# Side-chain replacements in a minibinder against Sm D2

The target was the eukaryotic small nuclear ribonucleoprotein Sm D2.

Target sequence: MSRPMEEDAPSKNEEEEFSTGPLSVLMMSVKNNTQVLINCRNNKKLLGRVRAFDRHCNMVLENVREMWTEVPKTGKGKKKAQPVNKDRFISKMFLRGDSVIIVLRNPK

Starting binder sequence: DRIYEYLEILEQIEDSDDYEEVKKYLRSMYRQYLYLKREGERTGNPEYAEIAEKMREAIIDFLERIQ

Co-folded model of the target and the binder:
Amino acid sequence: MSRPMEEDAPSKNEEEEFSTGPLSVLMMSVKNNTQVLINCRNNKKLLGRVRAFDRHCNMVLENVREMWTEVPKTGKGKKKAQPVNKDRFISKMFLRGDSVIIVLRNPK
Amino acid sequence: DRIYEYLEILEQIEDSDDYEEVKKYLRSMYRQYLYLKREGERTGNPEYAEIAEKMREAIIDFLERIQ
């Protein structure tokens, strides 16, 4: 008797129980030490690992890459300067939940 | 719980806006930790308990750095 394995049916129920809303994303980051991508109101993006959080999405993050884009003032009288991508590394930081637009799992 | 003791010590420090925000957020995270711990006990879900313990360690680590 040979029957194909039903590999993809039972695991989905457990993920669905934990997968609703931004708190589930934060919980999984804490549990699995995985990165999340956070879009913030100040046009910065944060890629980091959640260490602690609350229901308002206030969070302690670790090993954070903060990324943003700036338009420099050149002072040369030209009409437009080109945008420049910036980043910095922050070993540990606190993020206010009211600065958060969306939290995404980083599959990579 | 040692987190509560650390938070009580922080309330004795003179007012500064930085310390008041830190205390507010740490209390909120402490409440979230307690919720997950209790839900793990109530439901038997080991993931909630695991997450709660990791959060507890992170809160304590943060409190120790600001002393």
């Amino acid at each position: 008797m040979s029957r194909p394995m039903e590999e993809d049916a039972p695991s989905k129920n457990e993920e669905e129980e934990f997968s609703t809303g931004p708190l589930s994303v934060l919980m999984m980051s804490v549990k699995n030490n995985t990165q999340v991508l956070i879009n913030c109101r100040n046009n910065k993006k944060l890629l980091g690992r959640v260490r602690a959080f609350d229901r308002h999405c206030n969070m302690v993050l670790e090993n954070v890459r903060e990324m943003w884009t700036e338009v420099p003032k050149t002072g040369k009288g030209k009409k437009k300067a080109q945008p420049v991508n910036k980043d910095r590394f922050i070993s540990k930081m606190f993020l206010r939940g009211d600065s958060v637009i969306i939290v995404l799992r980083n599959p990579k | 719980d040692r987190i509560y003791e650390y938070l009580e010590i922080l309330e004795q420090i003179e007012d500064s806006d930085d310390y008041e925000e830190v205390k507010k957020y740490l209390r909120s995270m402490y409440r979230q930790y307690l919720y997950l711990k209790r839900e793990g006990e109530r439901t038997g879900n080991p993931e909630y308990a695991e997450i709660a313990e990791k959060m507890r360690e992170a809160i304590i680590d943060f409190l120790e750095r600001i002393q």

All structures and outcomes below were computed, so each verdict reflects a predicted interface and none rests on an experimental measurement.

## Helices 2 and 3 against the target's sheet and helix

The first variant was Q32E+E47R+M55E. In the starting binder, Q32 of helix 2 lay against target F53 and D54 and hydrogen-bonded to the backbone of R55. On helix 3, E47 formed a salt bridge with target K31, and M55 rested on target A52 and F53. The calculation strongly disfavored the combination and gave no reliable binding mode. Each replacement offered a possible cause: E32 brought an acid near target D54, R47 set a positive charge beside K31, and E55 put a charge on a nonpolar patch. Their shares of the loss could not be separated.

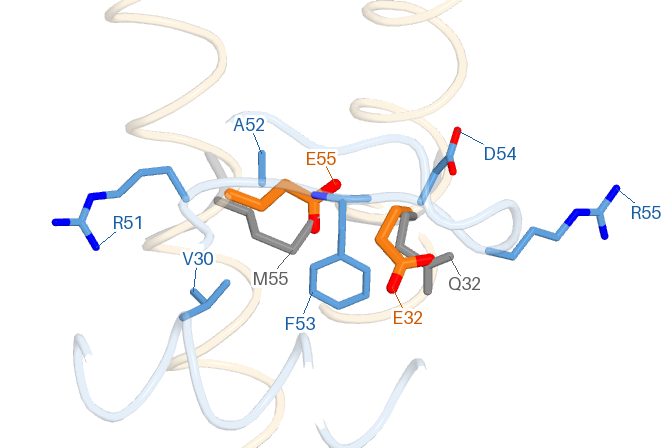
Q32E and M55E overlaid on the earlier design's pose near target A52, F53, D54 and R55, with old side chains in gray, new ones in orange and target residues in blue. Throughout, dashed lines are the polar contacts of just the one model drawn; the text counts only contacts that most of the models share.

M29E changed a helix 2 methionine that reached across the target's sheet, touching A52, F53, D54, N58, M59, V60 and F94. This single replacement was predicted to be severely damaging, and the binder could no longer be placed with confidence. A carboxylate there would probably lose its surrounding water with little compensation, while also sitting close to target D54.

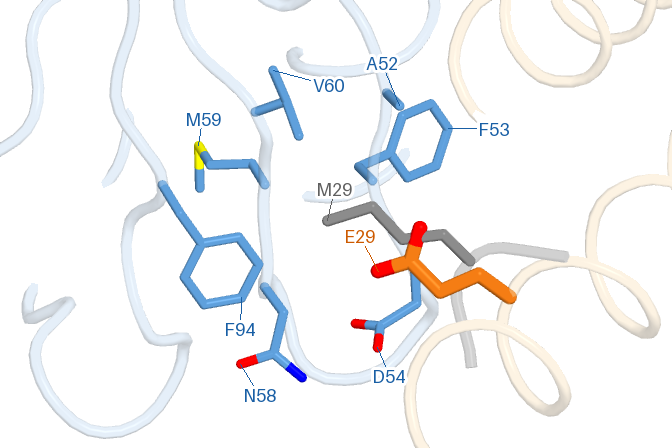
M29E overlaid on the earlier design's pose among target A52, F53, D54, N58, M59, V60 and F94.

Y25E+M29A+L36E altered the same methionine and two other residues along helix 2. Binder Y25 had lain against target N58, F94 and R96, with a hydrogen bond to R96, and L36 had touched target M27. The variant fell far below the starting design in the calculation and had no dependable docked structure. Shortening one hydrophobic side chain and turning two others into acids presumably removed much of the helix's nonpolar contact surface, although no single replacement could be blamed.

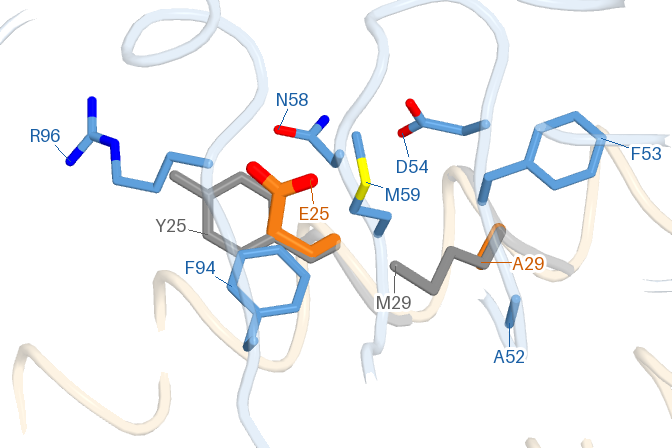
M29A and Y25E overlaid on the earlier design's pose near target A52, F53, N58, F94 and R96.

I51G removed a helix 3 side chain that nestled against M27, V30 and K31 on the target's helix. The calculation disfavored it heavily, leaving the placement of the binder uncertain. Glycine offers no side chain to cover this patch and also tends to destabilize helices, so both the contact and the structure supporting it may have suffered.

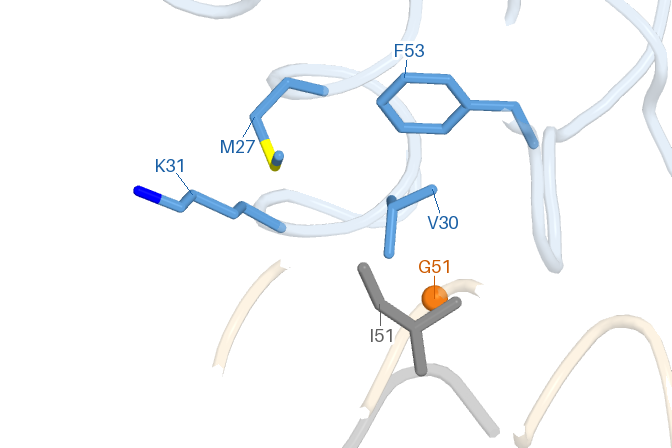
I51G beside target M27, V30, K31 and F53.

One turn earlier on helix 3, E47F exchanged the glutamate paired with target K31 for an aromatic residue. It was predicted to be tolerated, with no clear gain or loss, and the starting design remained the best design so far. The binder shifted, F47 settled against target M27, M28 and K31, and binder E50 took up a salt bridge with K31. The new nonpolar contacts and the substitute ion pair may have offset the loss of the original bridge.

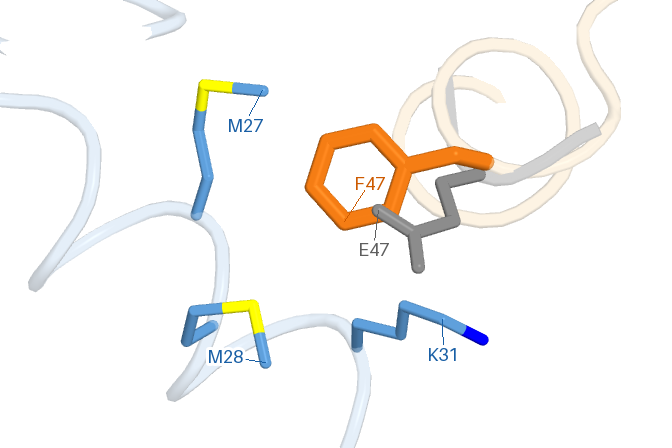
E47F near target M27, M28 and K31, with the old binder overlaid on the new pose.

F62I replaced a phenylalanine near the end of helix 3 that had only grazed target K92. The calculation favored this variant, and it became the best design so far, so I62 was carried forward. The isoleucine made contact with target V60. Elsewhere, binder E8 came against target I90, and binder I9 formed a backbone-to-backbone hydrogen bond with target K92. The smaller, branched side chain may have fitted the sheet better than the ring and allowed the binder's N-terminal region to approach.

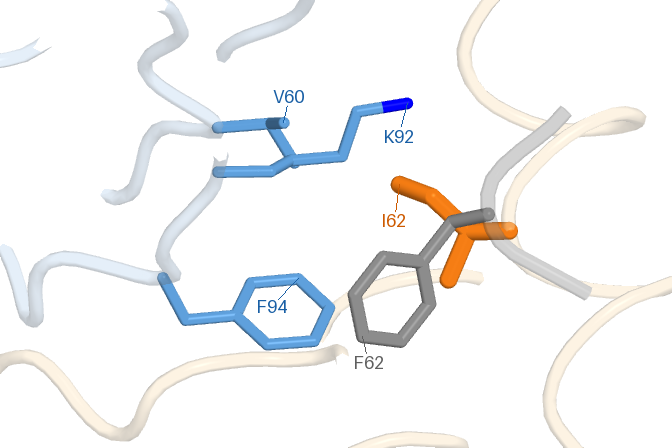
F62I near target V60, K92 and F94.

## The flanks of the interface

On the F62I design, Y25E+E39M+D61Y changed a tyrosine that touched target N58 and F94 and hydrogen-bonded to R96, a glutamate with no consistent target contact, and an aspartate that paired with target K92. The set was predicted to be highly damaging, and no trustworthy complex emerged. Loss of the ring beside F94 and loss of the salt bridge to K92 were both plausible causes. Y25E had now appeared in two strongly disfavored variants, but in neither had it been the only replacement.

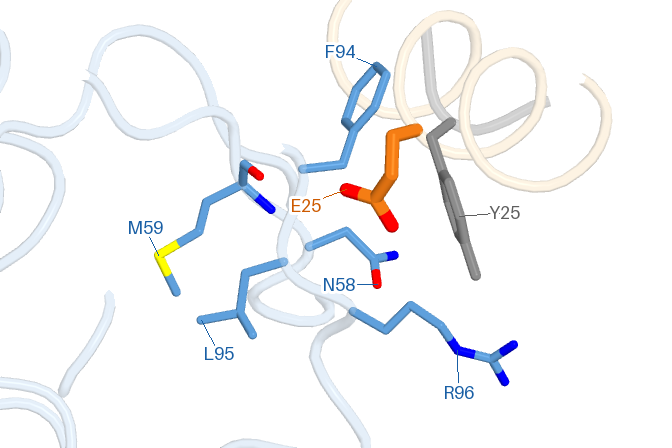
Y25E overlaid on the earlier design's pose near target N58, F94, L95 and R96.

L36F enlarged a helix 2 leucine that, in the best design so far, made only glancing contact with target M27 and F53. The calculation went strongly against it and did not settle on a binding mode. The leucine's light contacts did not explain so large an effect. A rigid ring might have crowded the target or disturbed the packing between the binder's own helices.

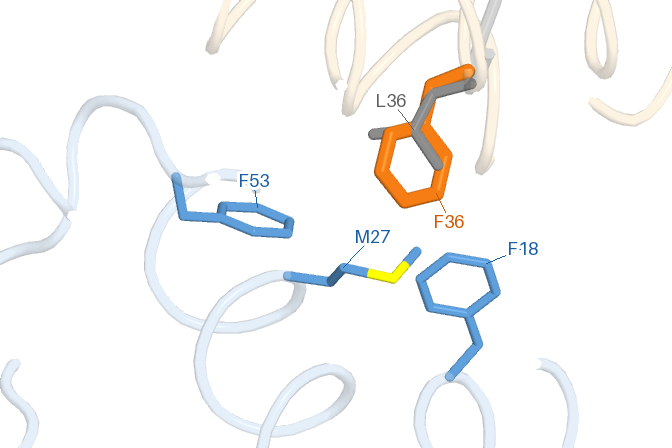
L36F overlaid on the earlier design's pose near target F18, M27 and F53.

A58D introduced an acid on helix 3, where the alanine lay against target R51. This variant was also strongly disfavored by the calculation, with no credible placement of the binder. An arginine neighbor might seem to invite a salt bridge, but the alanine may have sat too close to the target's strand for a larger, charged group to fit and stay solvated.

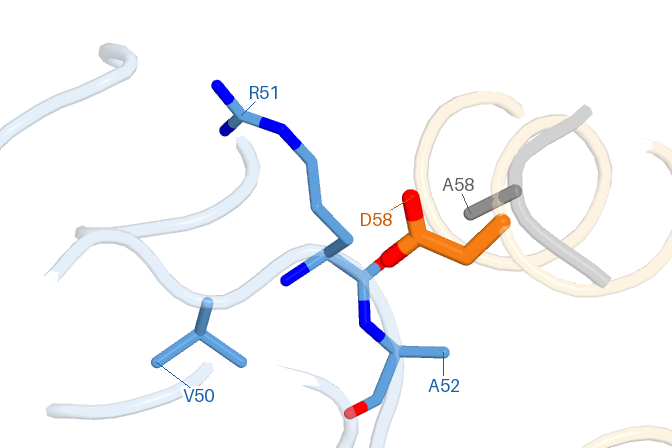
A58D overlaid on the earlier design's pose beside target V50, R51 and A52.

In R2E+E8D+V22I, only binder E8 had been a steady part of the interface, forming a salt bridge with target R88 and touching I90. Binder R2 and V22 had lacked consistent target partners. The calculation was essentially indifferent to the variant, and it was not carried forward. D8 made no lasting contact and the backbone hydrogen bond from binder I9 to target K92 disappeared, while E2 stayed clear of the target and I22 reached target F94. Either the lost contacts mattered little or the new hydrophobic contact balanced them.

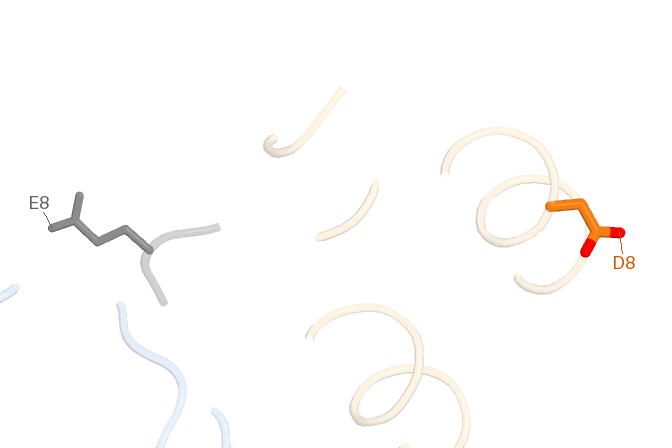
E8D with the old binder overlaid on the new pose, where no target residue lies close enough to be drawn.

A58L returned to the alanine beside target R51, this time with a hydrophobic side chain. A large loss was predicted, and the model could not dock the binder convincingly. Because aspartate and leucine were both heavily disfavored despite their different chemistry, lack of room was the simplest explanation for this position.

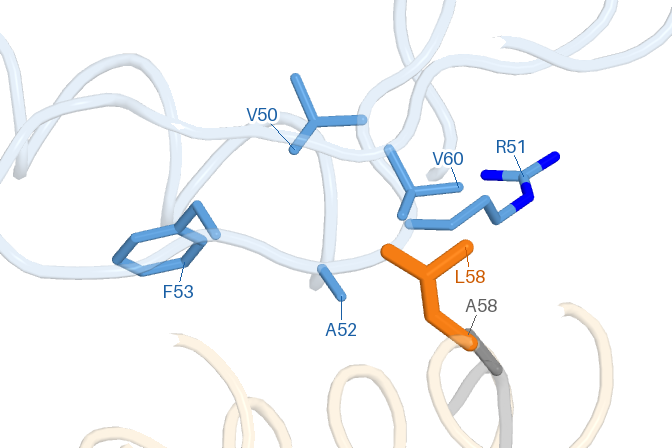
A58L overlaid on the earlier design's pose near target V50, R51, A52, F53 and V60.

## The target-facing side of helix 2 and its neighbors

R2Q+S28I+M29V combined a replacement at a position without steady target contact with two in the middle of helix 2. Binder S28 had touched and hydrogen-bonded to target D54, and M29 had spanned target A52, F53, N58, M59, V60 and F94. The variant was predicted to be very damaging and yielded no well-defined complex. Isoleucine cannot donate the serine's side-chain hydrogen bond, and valine lacks methionine's reach. Both are also β-branched, which may have strained the helix, but the individual effects remained unresolved.

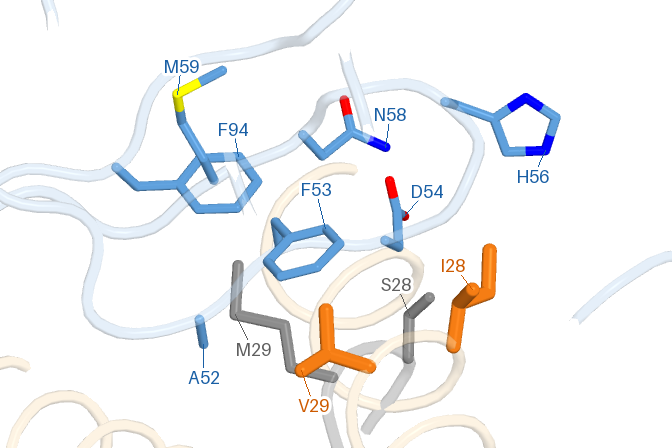
M29V and S28I near target A52, F53, D54, H56, N58, M59 and F94.

Y25M+Q32N+I51V changed residues on both helices. Binder Y25 had contacted target N58 and F94 and hydrogen-bonded to R96, Q32 had lain against target F53 and D54 while bonding to the R55 backbone, and I51 had touched target M27, V30 and K31. The combination was predicted to be advantageous and became the best design so far, with all three replacements carried forward alongside F62I.

M25 lay against target N58, F94 and R96 without the tyrosine's hydrogen bond. N32 still touched target D54 but now bonded to the backbone of F53, and V51 kept the isoleucine's partners. Binder I62 gained a contact with target F94, while the backbone bond from binder I9 to target K92 was lost. Somewhat smaller side chains of similar character may have let the helices seat more snugly, though the gain could be credited only to the set.

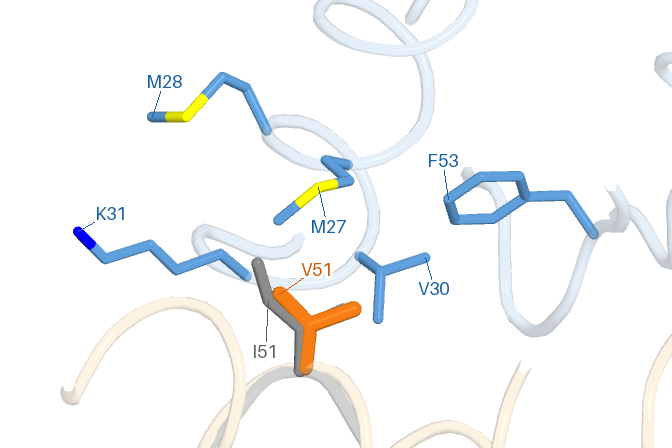
I51V beside target M27, M28, V30, K31 and F53.

On this new background, Y35R replaced a helix 2 tyrosine that rested on target F18. The calculation treated it as roughly neutral, and the tyrosine was retained. R35 kept the contact with F18 and formed salt bridges with target E14 and E17, but it also lay against the positively charged target R55. Binder E8 paired with target R88 and binder Y48 touched F18, while binder E39 came near the like-charged target E15. The added attractions and repulsions may have largely cancelled.

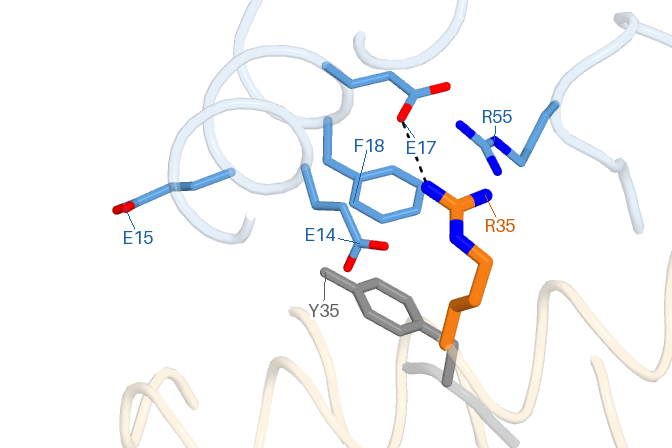
Y35R among target E14, E15, E17, F18 and R55.

I3K+Y4M+N32W altered the binder's short N-terminal strand together with helix 2. I3 had touched target L95, Y4 had brushed target M93, F94 and R96, and N32 had lain against target D54 and bonded to the F53 backbone. This variant was markedly disfavored by the calculation. The binder moved to a different pose, in which W32 met target K45, M67, W68 and N85, and neither K3 nor M4 held a steady contact. Tryptophan was probably too bulky for the asparagine's site, although the strand replacements could also have contributed.

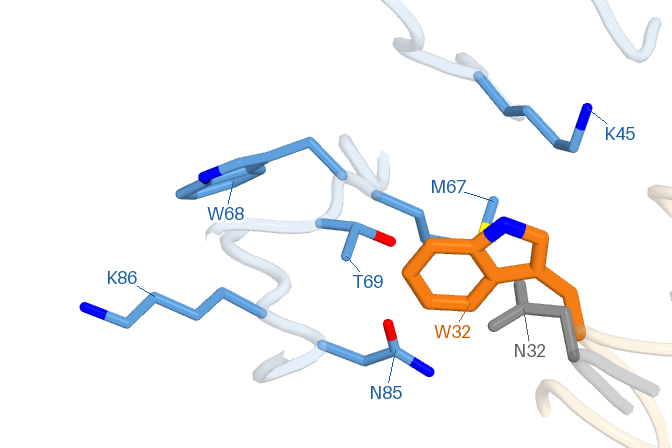
N32W near target K45, M67, W68 and N85, with the old binder overlaid on the new pose.

E21L+M29R+E47D changed the glutamate that paired with target R96, the methionine covering target A52, F53, N58, M59 and V60, and the glutamate that touched target M27 and K31. The predicted damage was severe, and no binding mode could be assigned with confidence. Placing arginine on the largely nonpolar site of M29 was a likely cause, in keeping with the other variants at that position. Removal of the salt bridge to R96 and shortening of residue 47 may have added to the loss.

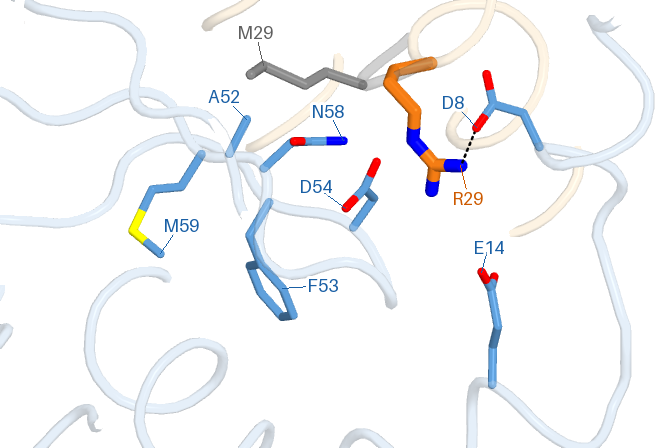
M29R near target A52, F53, D54, N58 and M59.

## The resulting design and the target's preferences

The best design overall carried Y25M+Q32N+I51V+F62I. The calculation favored it by a wide margin over the starting design and gave a confident model of its interface.

Final binder sequence: DRIYEYLEILEQIEDSDDYEEVKKMLRSMYRNYLYLKREGERTGNPEYAEVAEKMREAIIDILERIQ

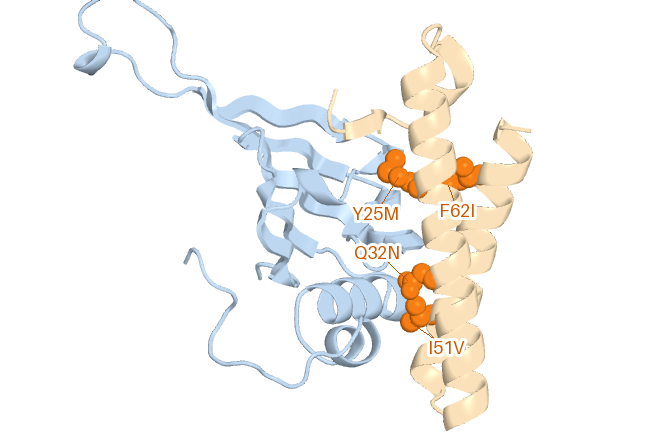
The whole final complex, with the target in pale blue, the binder in pale orange and the side chains that differ from the start as orange spheres.

The predictions favored a binder that covered two mostly nonpolar areas of Sm D2 with side chains of moderate size. On the target's sheet, around A52, F53, V60 and F94, they favored the long, flexible methionine at binder position 29, since every variant that replaced it was strongly disfavored. Methionines at 25 and 55 surrounded it in the best design, and isoleucine was preferred to phenylalanine at 62. Against target M27, V30 and K31, the calculation favored an aliphatic residue at binder position 51, with either isoleucine or valine accepted. Beside target R51, it favored keeping position 58 as small as alanine.

The favored design also kept polar partners at the borders of these areas: binder S28 for target D54, N32 for the F53 backbone, K54 for the K31 backbone and E21 for R96. None of these was tested alone. Binder positions 35 and 47 were more permissive, accepting arginine and phenylalanine, respectively, without a predicted benefit. The predictions argued against a charge at 29, glycine at 51, larger residues at 58 and phenylalanine at 36. Less directly, because the evidence came from combined replacements, they also argued against acids at 25 and 55 and a bulky ring at 32.